Reading the interface of a minibinder for Perkinsus ribulose-phosphate 3-epimerase

The binder covers a patch of helices and adjoining loops on its target, ribulose-phosphate 3-epimerase from Perkinsus, where nonpolar side chains lie among charged ones.

Target sequence: MSTSCKAIVAPSVLAADFANLAHDCDEVVKGGADWLHLDFMDGHFVPNLSFGFPVVESLDKYYKKQESETGHAHPFFDAHIMVSNPMQWIEDLKKCGCNQVDFHIEAVKDHDECLRVCQAIREKGMRVGIAVKPKTPISAVQSVLDIGRKDGAEKAIIDDLLVMTVEPGFGGQKFMPDMMVKVEEARKRYGHSLDITVDGGLNSTTSIVAGDAGANVIVAGSAVFRTSEPESVIGVIRKAVEEGMTKRAAEMDE

The starting design, a helical minibinder of 64 residues: VDEREVEDLRRQWAVARQRHQLLREHGAGPPYLQDLGRRLRQAYDDGDADAAERLMRDAKAFVQ

Co-folded model of the target and the binder:
Amino acid sequence: MSTSCKAIVAPSVLAADFANLAHDCDEVVKGGADWLHLDFMDGHFVPNLSFGFPVVESLDKYYKKQESETGHAHPFFDAHIMVSNPMQWIEDLKKCGCNQVDFHIEAVKDHDECLRVCQAIREKGMRVGIAVKPKTPISAVQSVLDIGRKDGAEKAIIDDLLVMTVEPGFGGQKFMPDMMVKVEEARKRYGHSLDITVDGGLNSTTSIVAGDAGANVIVAGSAVFRTSEPESVIGVIRKAVEEGMTKRAAEMDE
Amino acid sequence: VDEREVEDLRRQWAVARQRHQLLREHGAGPPYLQDLGRRLRQAYDDGDADAAERLMRDAKAFVQ
């Protein structure tokens, strides 16, 4: 697997019109989206319910058919699970078509449970993300992020750090620039070996700040689903991230 | 793209970075937050509302 970070735009499906889900997802995929970000909420970790495996399975079957008929690649399914028992759902997440599982550090009781969840995800052939809420310090996940990264990242067990830039559970919240301290620290420590996702309040404007801080995966909801010009918005977001990557590359060569 | 908003966000990020560095340098980094969290839980378990409120203010100030 390549160790180079790429600029990734990941529309949050939570912001789509669920009565027209395939249409809305197609508009952002045609507009250049790389991932579809799938927010699973169980009503316990957060006080909201979103959607579950039947919806994602239907979408997976749709894109498999599209790929077979047109040759257009199936989008990457990035599952953000805001659930109180991550271990419980890993098999079903694989079966419904997910490629990455981002689970919250706040949902596991200790380091050993965190490692067991990571292992279970990897054993199913999915990438592992670990997510932190706004008030959770980066130190809470540093020991797990460090695993397998002493001499490069080929043995790393975490593929993606997801930094929430709003409180999880609801849309429409404003981006929290204070969270860029976490993004900056993680990018500095891990270089290009780690995908860093930001989720919450991202749009064409806030993506500039996130890209500057070192995020390379931008989760955007209403900004990309509530526009008549998704290709333009996605392009601006991608450019913001790419410019941030260029600036950091120049600084790291000092 | 709203250039004024970008500038405001950058300023807020810079302030957050400064606070975090100063708290870390003075022994108020993540171990301090973990200790505050433990003491807050104890205050709630003991029903000590005054202690819980004070600890919440300290934790909130530290994160700001």

All structures and outcomes here come from computation rather than experiment. Each variant is made from, and compared with, the best design so far, called the parent.

Does p.Trp13Ala improve binding, or is it a liability? Trp13, on the binder's first helix, lies against target Met180, Glu184, Val209, Asp212 and Ala213, and hydrogen bonds to Glu184. The replacement is a predicted liability. The variant cannot be placed reliably on the target, but a methyl group would presumably leave much of this patch uncovered.

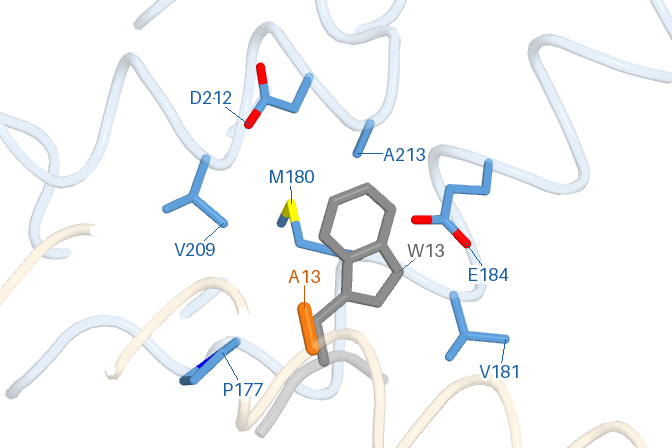
p.Trp13Ala, with the old side chain gray, the new one orange, and target residues including Met180, Glu184 and Val209 blue. Each close-up shows one of several predicted models, with close polar atoms joined by dashes; only those that persist from model to model count as bonds in the text.

Does p.Phe62Arg, at a third-helix position with no lasting target contact, affect binding? It seems to: predicted binding improves, and this variant becomes the parent. Arg62 makes no lasting contact either, so the interface does not explain the gain.

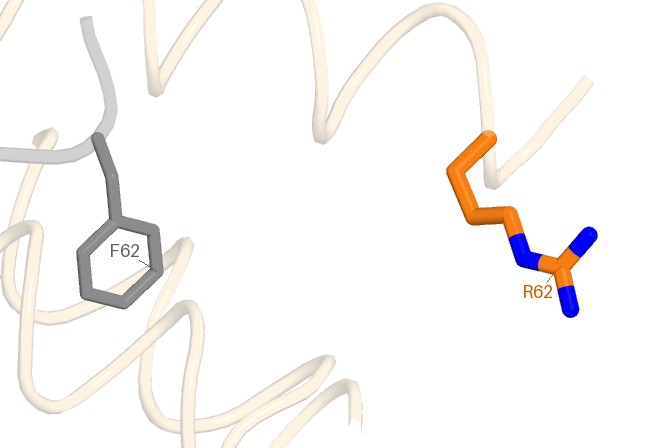
p.Phe62Arg, with the old binder laid onto the new pose and no target residue near enough to draw.

Would you agree that p.Ala16Thr makes a better binder than the parent? Ala16, on the first helix, rests against target Asp178. The prediction disagrees; it binds worse. Threonine adds a hydrogen bond to Asp178 and reaches target Val181, but its branched side chain may fit awkwardly there, and it generally suits helices less well than alanine.

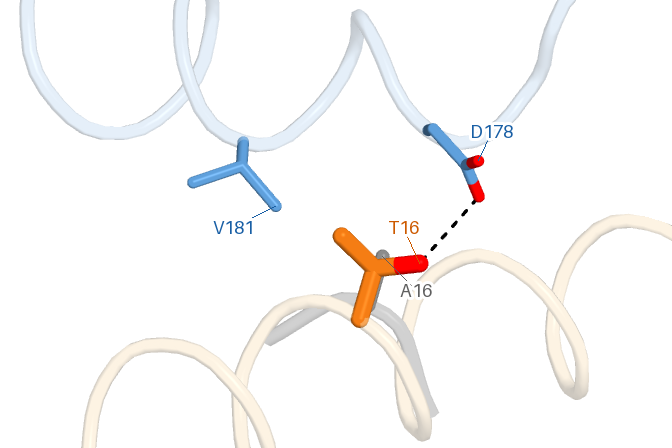
p.Ala16Thr beside target Asp178 and Val181.

Is it true that p.Ala16Tyr, which puts a ring in place of that same methyl against target Asp178, binds about as well as the parent? False; it is predicted to bind far better and is carried forward. Tyr16 still touches only Asp178, and binder Trp13 loses its hydrogen bond to target Glu184, so the contacts leave this large gain unexplained.

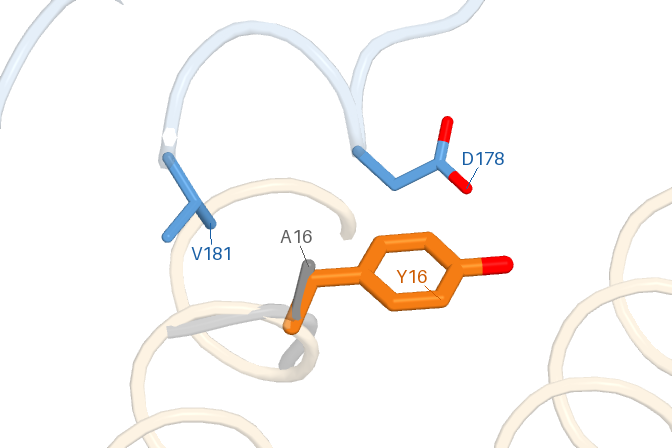
p.Ala16Tyr beside target Asp178 and Val181.

Do p.Gln12Met and p.Pro30Asp together cost anything in binding? Gln12, on the first helix, touches target Pro177, while Pro30 sits in a loop without a regular target partner. No, predicted binding gains, and both replacements join the parent. Met12 stays against Pro177, and Asp30 finds no partner. Binder Tyr16 now reaches Pro177 and binder Tyr44 engages target Lys174, while the backbone of binder Asp2 loses its hydrogen bond to target Thr205. Nonpolar methionine may suit the proline ring, but neither replacement can be credited alone.

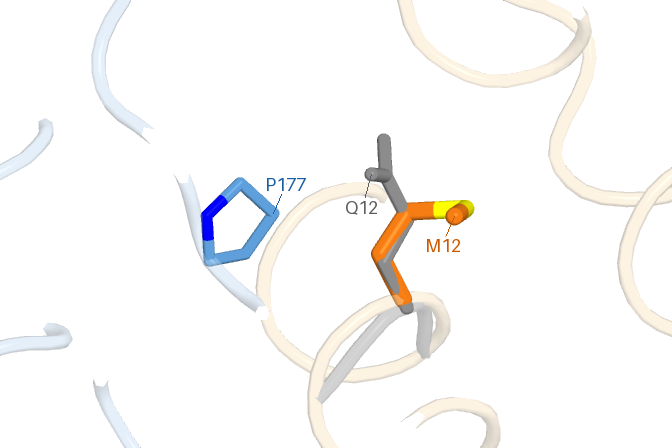
p.Gln12Met next to target Pro177.

Does p.Trp13Arg leave binding intact, given that the tryptophan spans target Met180, Glu184, Val209, Asp212 and Ala213? No, it impairs modelled binding. Arg13 forms a salt bridge with Glu184 and keeps the other partners except Val209. A flexible, charged chain probably covers this partly nonpolar patch less well than a flat ring.

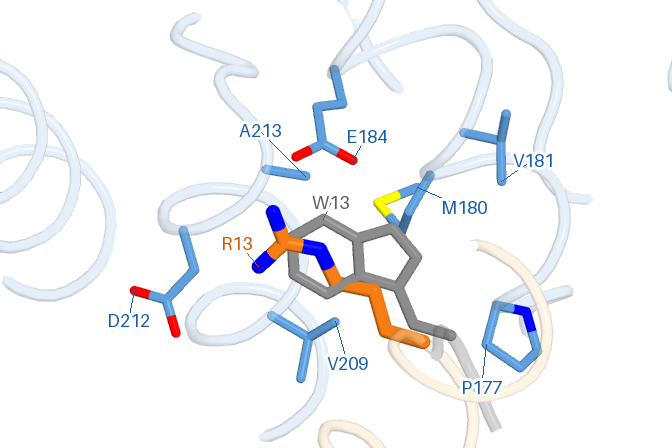
p.Trp13Arg among target Met180, Glu184, Val209 and Asp212.

Is p.Trp13Tyr, which offers that same patch a smaller ring, an improvement or a liability? Neither; it is predicted to be neutral, and the parent keeps tryptophan. Tyr13 covers target Met180, Val209 and Ala213 and hydrogen bonds to Glu184, though it misses Asp212. An aromatic ring with a polar edge appears to be enough.

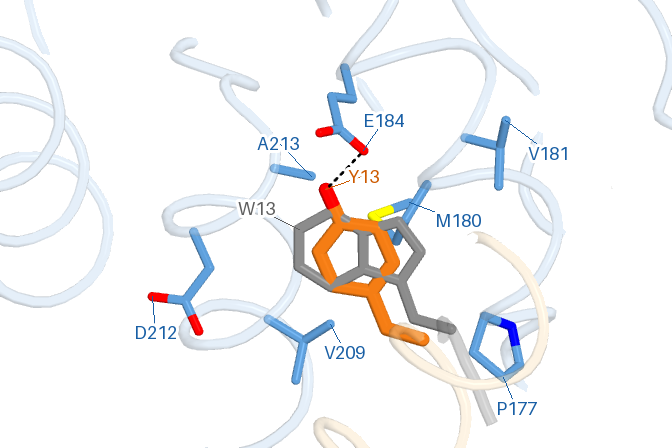
p.Trp13Tyr among target Met180, Glu184, Val209 and Ala213.

Does p.Met12Trp, replacing the methionine that leans on target Pro177, affect binding? It seems to: computed binding weakens greatly. Trp12 still touches Pro177, the binder's Asp2 regains its backbone hydrogen bond, and its Arg41 forms a salt bridge with target Asp178. These contacts do not account for the loss, though the rigid ring may be too bulky here.

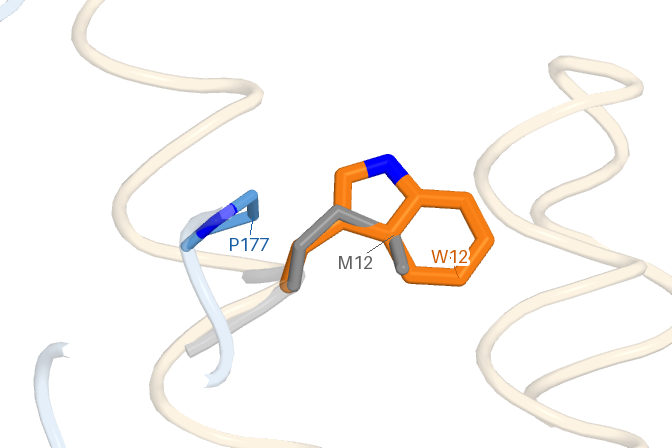
p.Met12Trp next to target Pro177.

Would you agree that p.Tyr16Asn with p.His20Lys beats the parent? On the first helix, Tyr16 touches target Pro177 and Asp178, and His20 touches target Val181. The prediction disagrees; it is about equal, and neither replacement is kept. Asn16 hydrogen bonds to the Asp178 backbone, and both new residues touch Val181. The binder's Asp2 and Trp13 recover hydrogen bonds, while its Tyr44 lets go of target Lys174 and Phe175. Gains and losses may cancel.

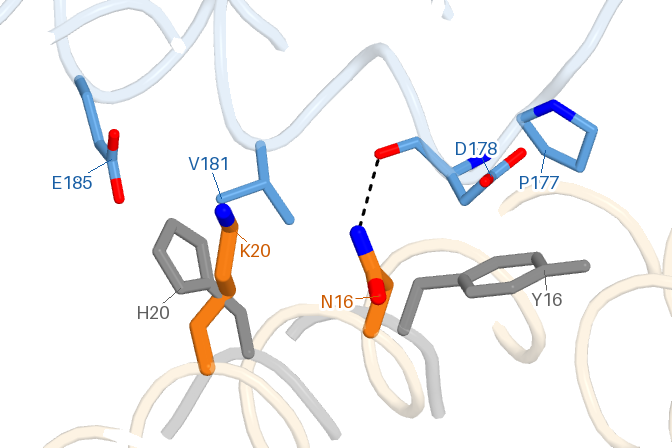
p.Tyr16Asn and p.His20Lys with target Pro177, Asp178, Val181 and Glu185.

Is it true that the p.Tyr44Ile variant and the parent bind about equally? Tyr44, on the second helix, lies against target Lys174 and Pro177, with hydrogen bonds to Lys174 and the backbone of Phe175. False; the variant is predicted to bind worse. Ile44 touches Pro177 and Asp178 but makes neither bond. Shorter and lacking a hydroxyl, it probably holds this target loop less well.

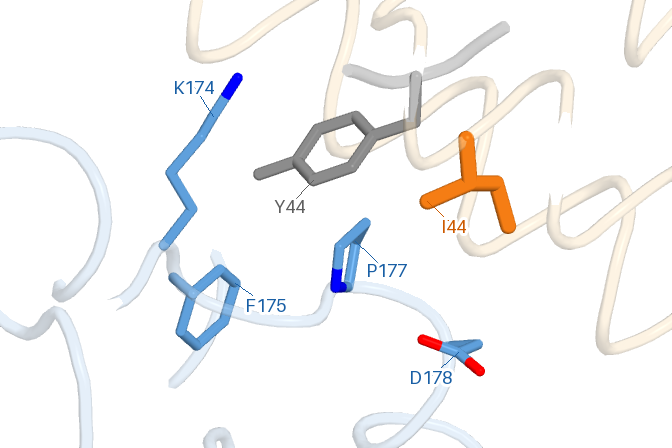
p.Tyr44Ile beside target Lys174, Phe175, Pro177 and Asp178.

Does p.Val6Trp cost anything, where valine on the first helix meets target Ile208? Yes, a great deal of predicted binding is lost. No trustworthy arrangement of the complex emerges, so the new contacts are unknown. Tryptophan may simply be too large for the space that valine fills.

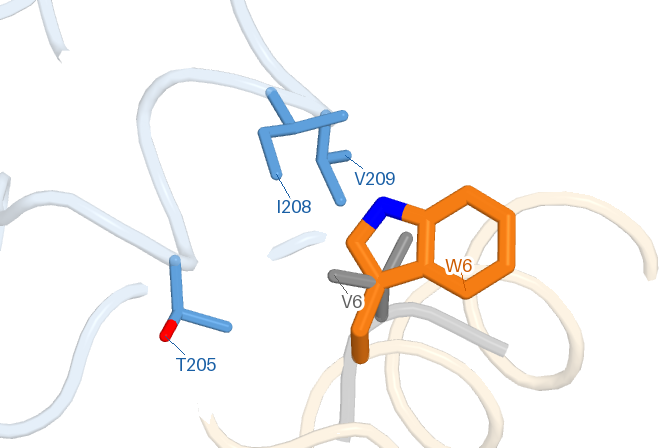
p.Val6Trp near target Thr205, Ile208 and Val209.

Does p.Glu5Gln, at a first-helix residue resting on target Thr205, leave binding intact? Yes, predicted binding is essentially untouched, and the parent stays. Gln5 keeps the contact, suggesting that the side chain's shape matters more than its charge beside this uncharged partner.

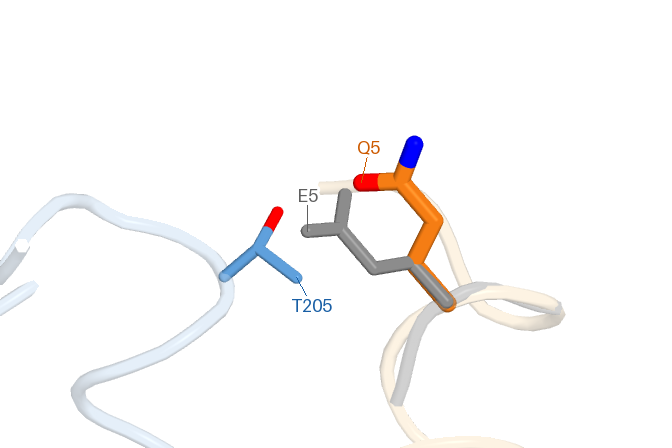
p.Glu5Gln next to target Thr205.

Does p.Tyr16Ala, removing the ring that touches target Pro177 and Asp178, improve binding, or is it a liability? It improves predicted binding and gives the new parent. Ala16 touches only Asp178, which now also meets binder Tyr44 and forms a salt bridge with binder Arg41. Tyr44 gives up its bonds to target Lys174 and Phe175, and binder Asp2 regains its bond to Thr205. The earlier preference for tyrosine is thus reversed. Since Met12 and Asp30 are the only intervening changes, the best residue here appears to depend on one or both.

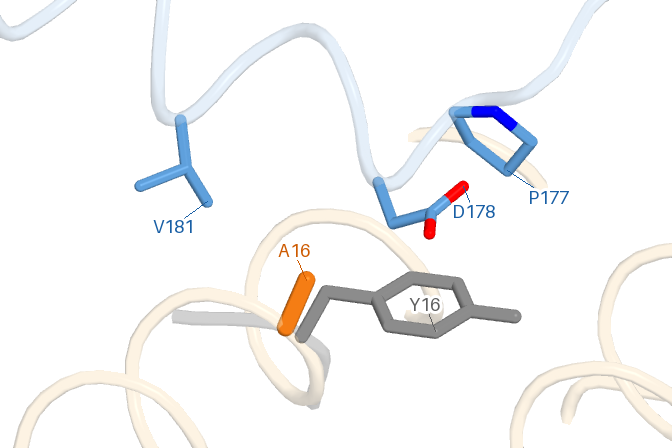
p.Tyr16Ala beside target Pro177, Asp178 and Val181.

Does p.Trp13Tyr affect binding in this parent, where tryptophan covers its usual patch and hydrogen bonds to target Glu184? By prediction it doesn't appear to, and Trp13 stays. Tyrosine again makes that bond and covers target Met180, Val209 and Ala213, which supports the idea that either ring serves.

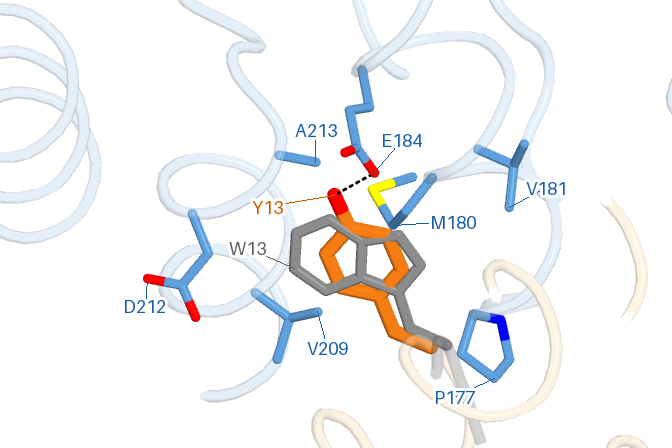
p.Trp13Tyr with target Met180, Glu184, Val209 and Ala213.

Would you agree that p.Arg17Lys makes a better binder? Arg17, on the first helix, forms a salt bridge with target Glu184. The prediction disagrees; it is about equal, so arginine remains. Lys17 makes the same bridge, and a positive charge on a long chain is probably what counts.

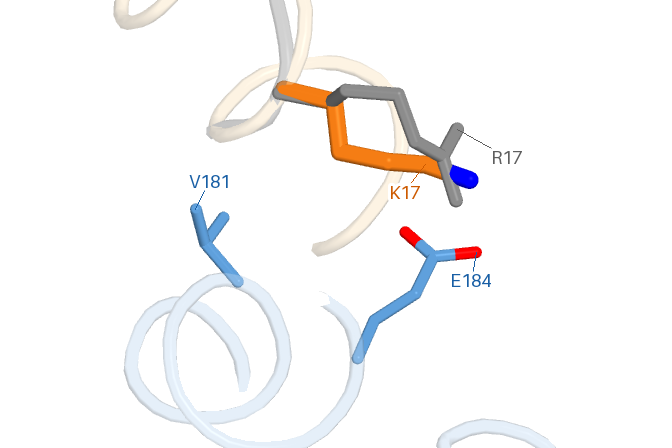
p.Arg17Lys near target Val181 and Glu184.

Is it true that p.Leu33Phe, at a second-helix position with no persistent target contact, binds about as well as the parent? True, the two are predicted to bind about equally, and leucine stays. Phe33 also fails to engage the target, which likely explains why the larger side chain matters so little.

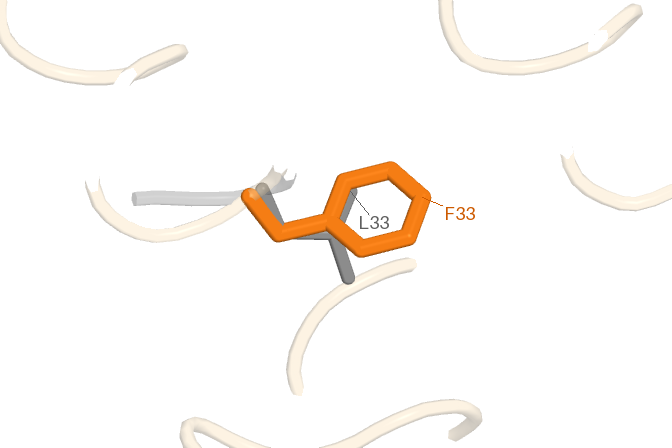
p.Leu33Phe, with no target residue close enough to show.

Does p.Ala16Arg cost anything, where alanine sits against target Asp178? Yes, predicted binding falls sharply. Arg16 forms a salt bridge with Asp178 and reaches target Val181, while binder Tyr44 loses touch with target Pro177. As with threonine, crowding toward Val181 may outweigh a new polar bond. The parent also already pairs Asp178 with Arg41, so another positive charge may add little.

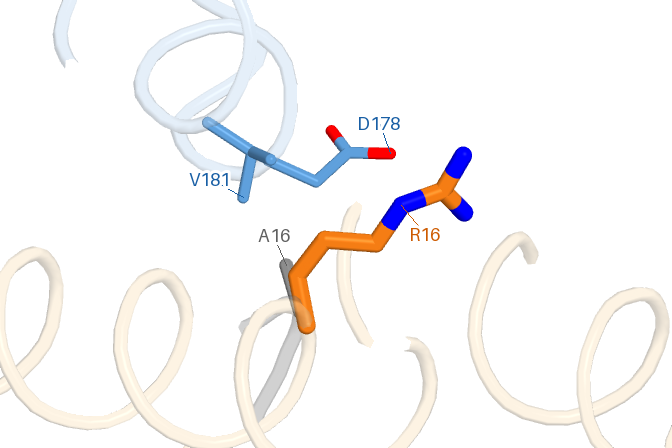
p.Ala16Arg beside target Asp178 and Val181.

Does p.Gly47Asn, in a binder loop that just grazes target Lys174, leave binding intact? Yes, modelled binding is essentially unchanged, and glycine is retained. Asn47 likewise only brushes Lys174, probably too lightly to matter.

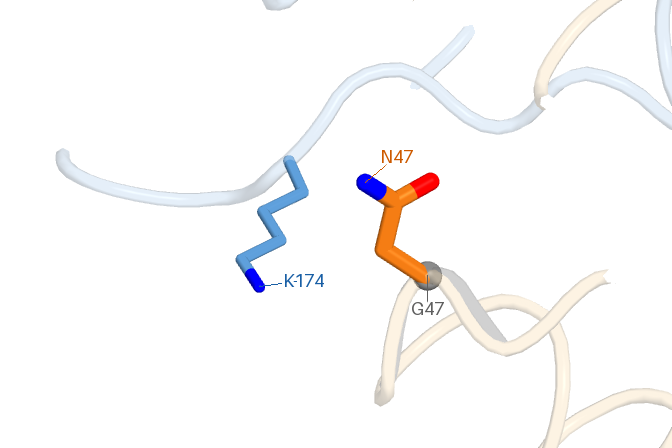
p.Gly47Asn near target Lys174.

The best design overall carries p.Gln12Met, p.Pro30Asp and p.Phe62Arg, with position 16 back at its original alanine. It is predicted to bind far better than the starting design, and its interface is modelled with confidence.

Its sequence: VDEREVEDLRRMWAVARQRHQLLREHGAGDPYLQDLGRRLRQAYDDGDADAAERLMRDAKARVQ

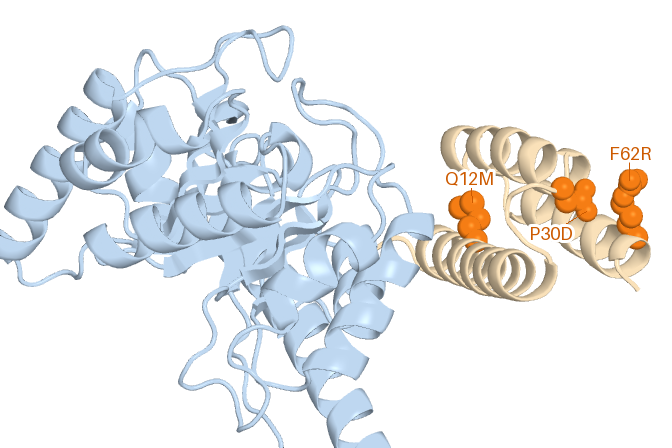
The final complex, with the target pale blue, the binder pale orange and side chains that differ from the start as orange spheres.

What, then, does this target want from a binder? The predictions favor a helix that lays nonpolar side chains along the target and meets the neighboring acids with positive charges. Binder position 13 calls for an aromatic ring, tryptophan or tyrosine, over target Met180, Val209 and Ala213. A compact valine suits position 6 against Ile208, and Leu9, never varied, lies among target Phe175, Pro177, Thr206 and Val209. Methionine at 12 and tyrosine at 44 cover target Pro177. Arginine or lysine at 17 pairs with target Glu184, while binder Arg10 and Arg41, both untested, pair with Asp212 and Asp178. Away from the interface, arginine is favored over phenylalanine at 62.

The predictions disfavor tryptophan at 6 or 12, alanine or arginine at 13, isoleucine at 44, and threonine or arginine at 16, even where a hydrogen bond or salt bridge is gained. At 16 they favor alanine once Met12 and Asp30 are present, and tyrosine before that, so an earlier choice is worth revisiting after other positions change.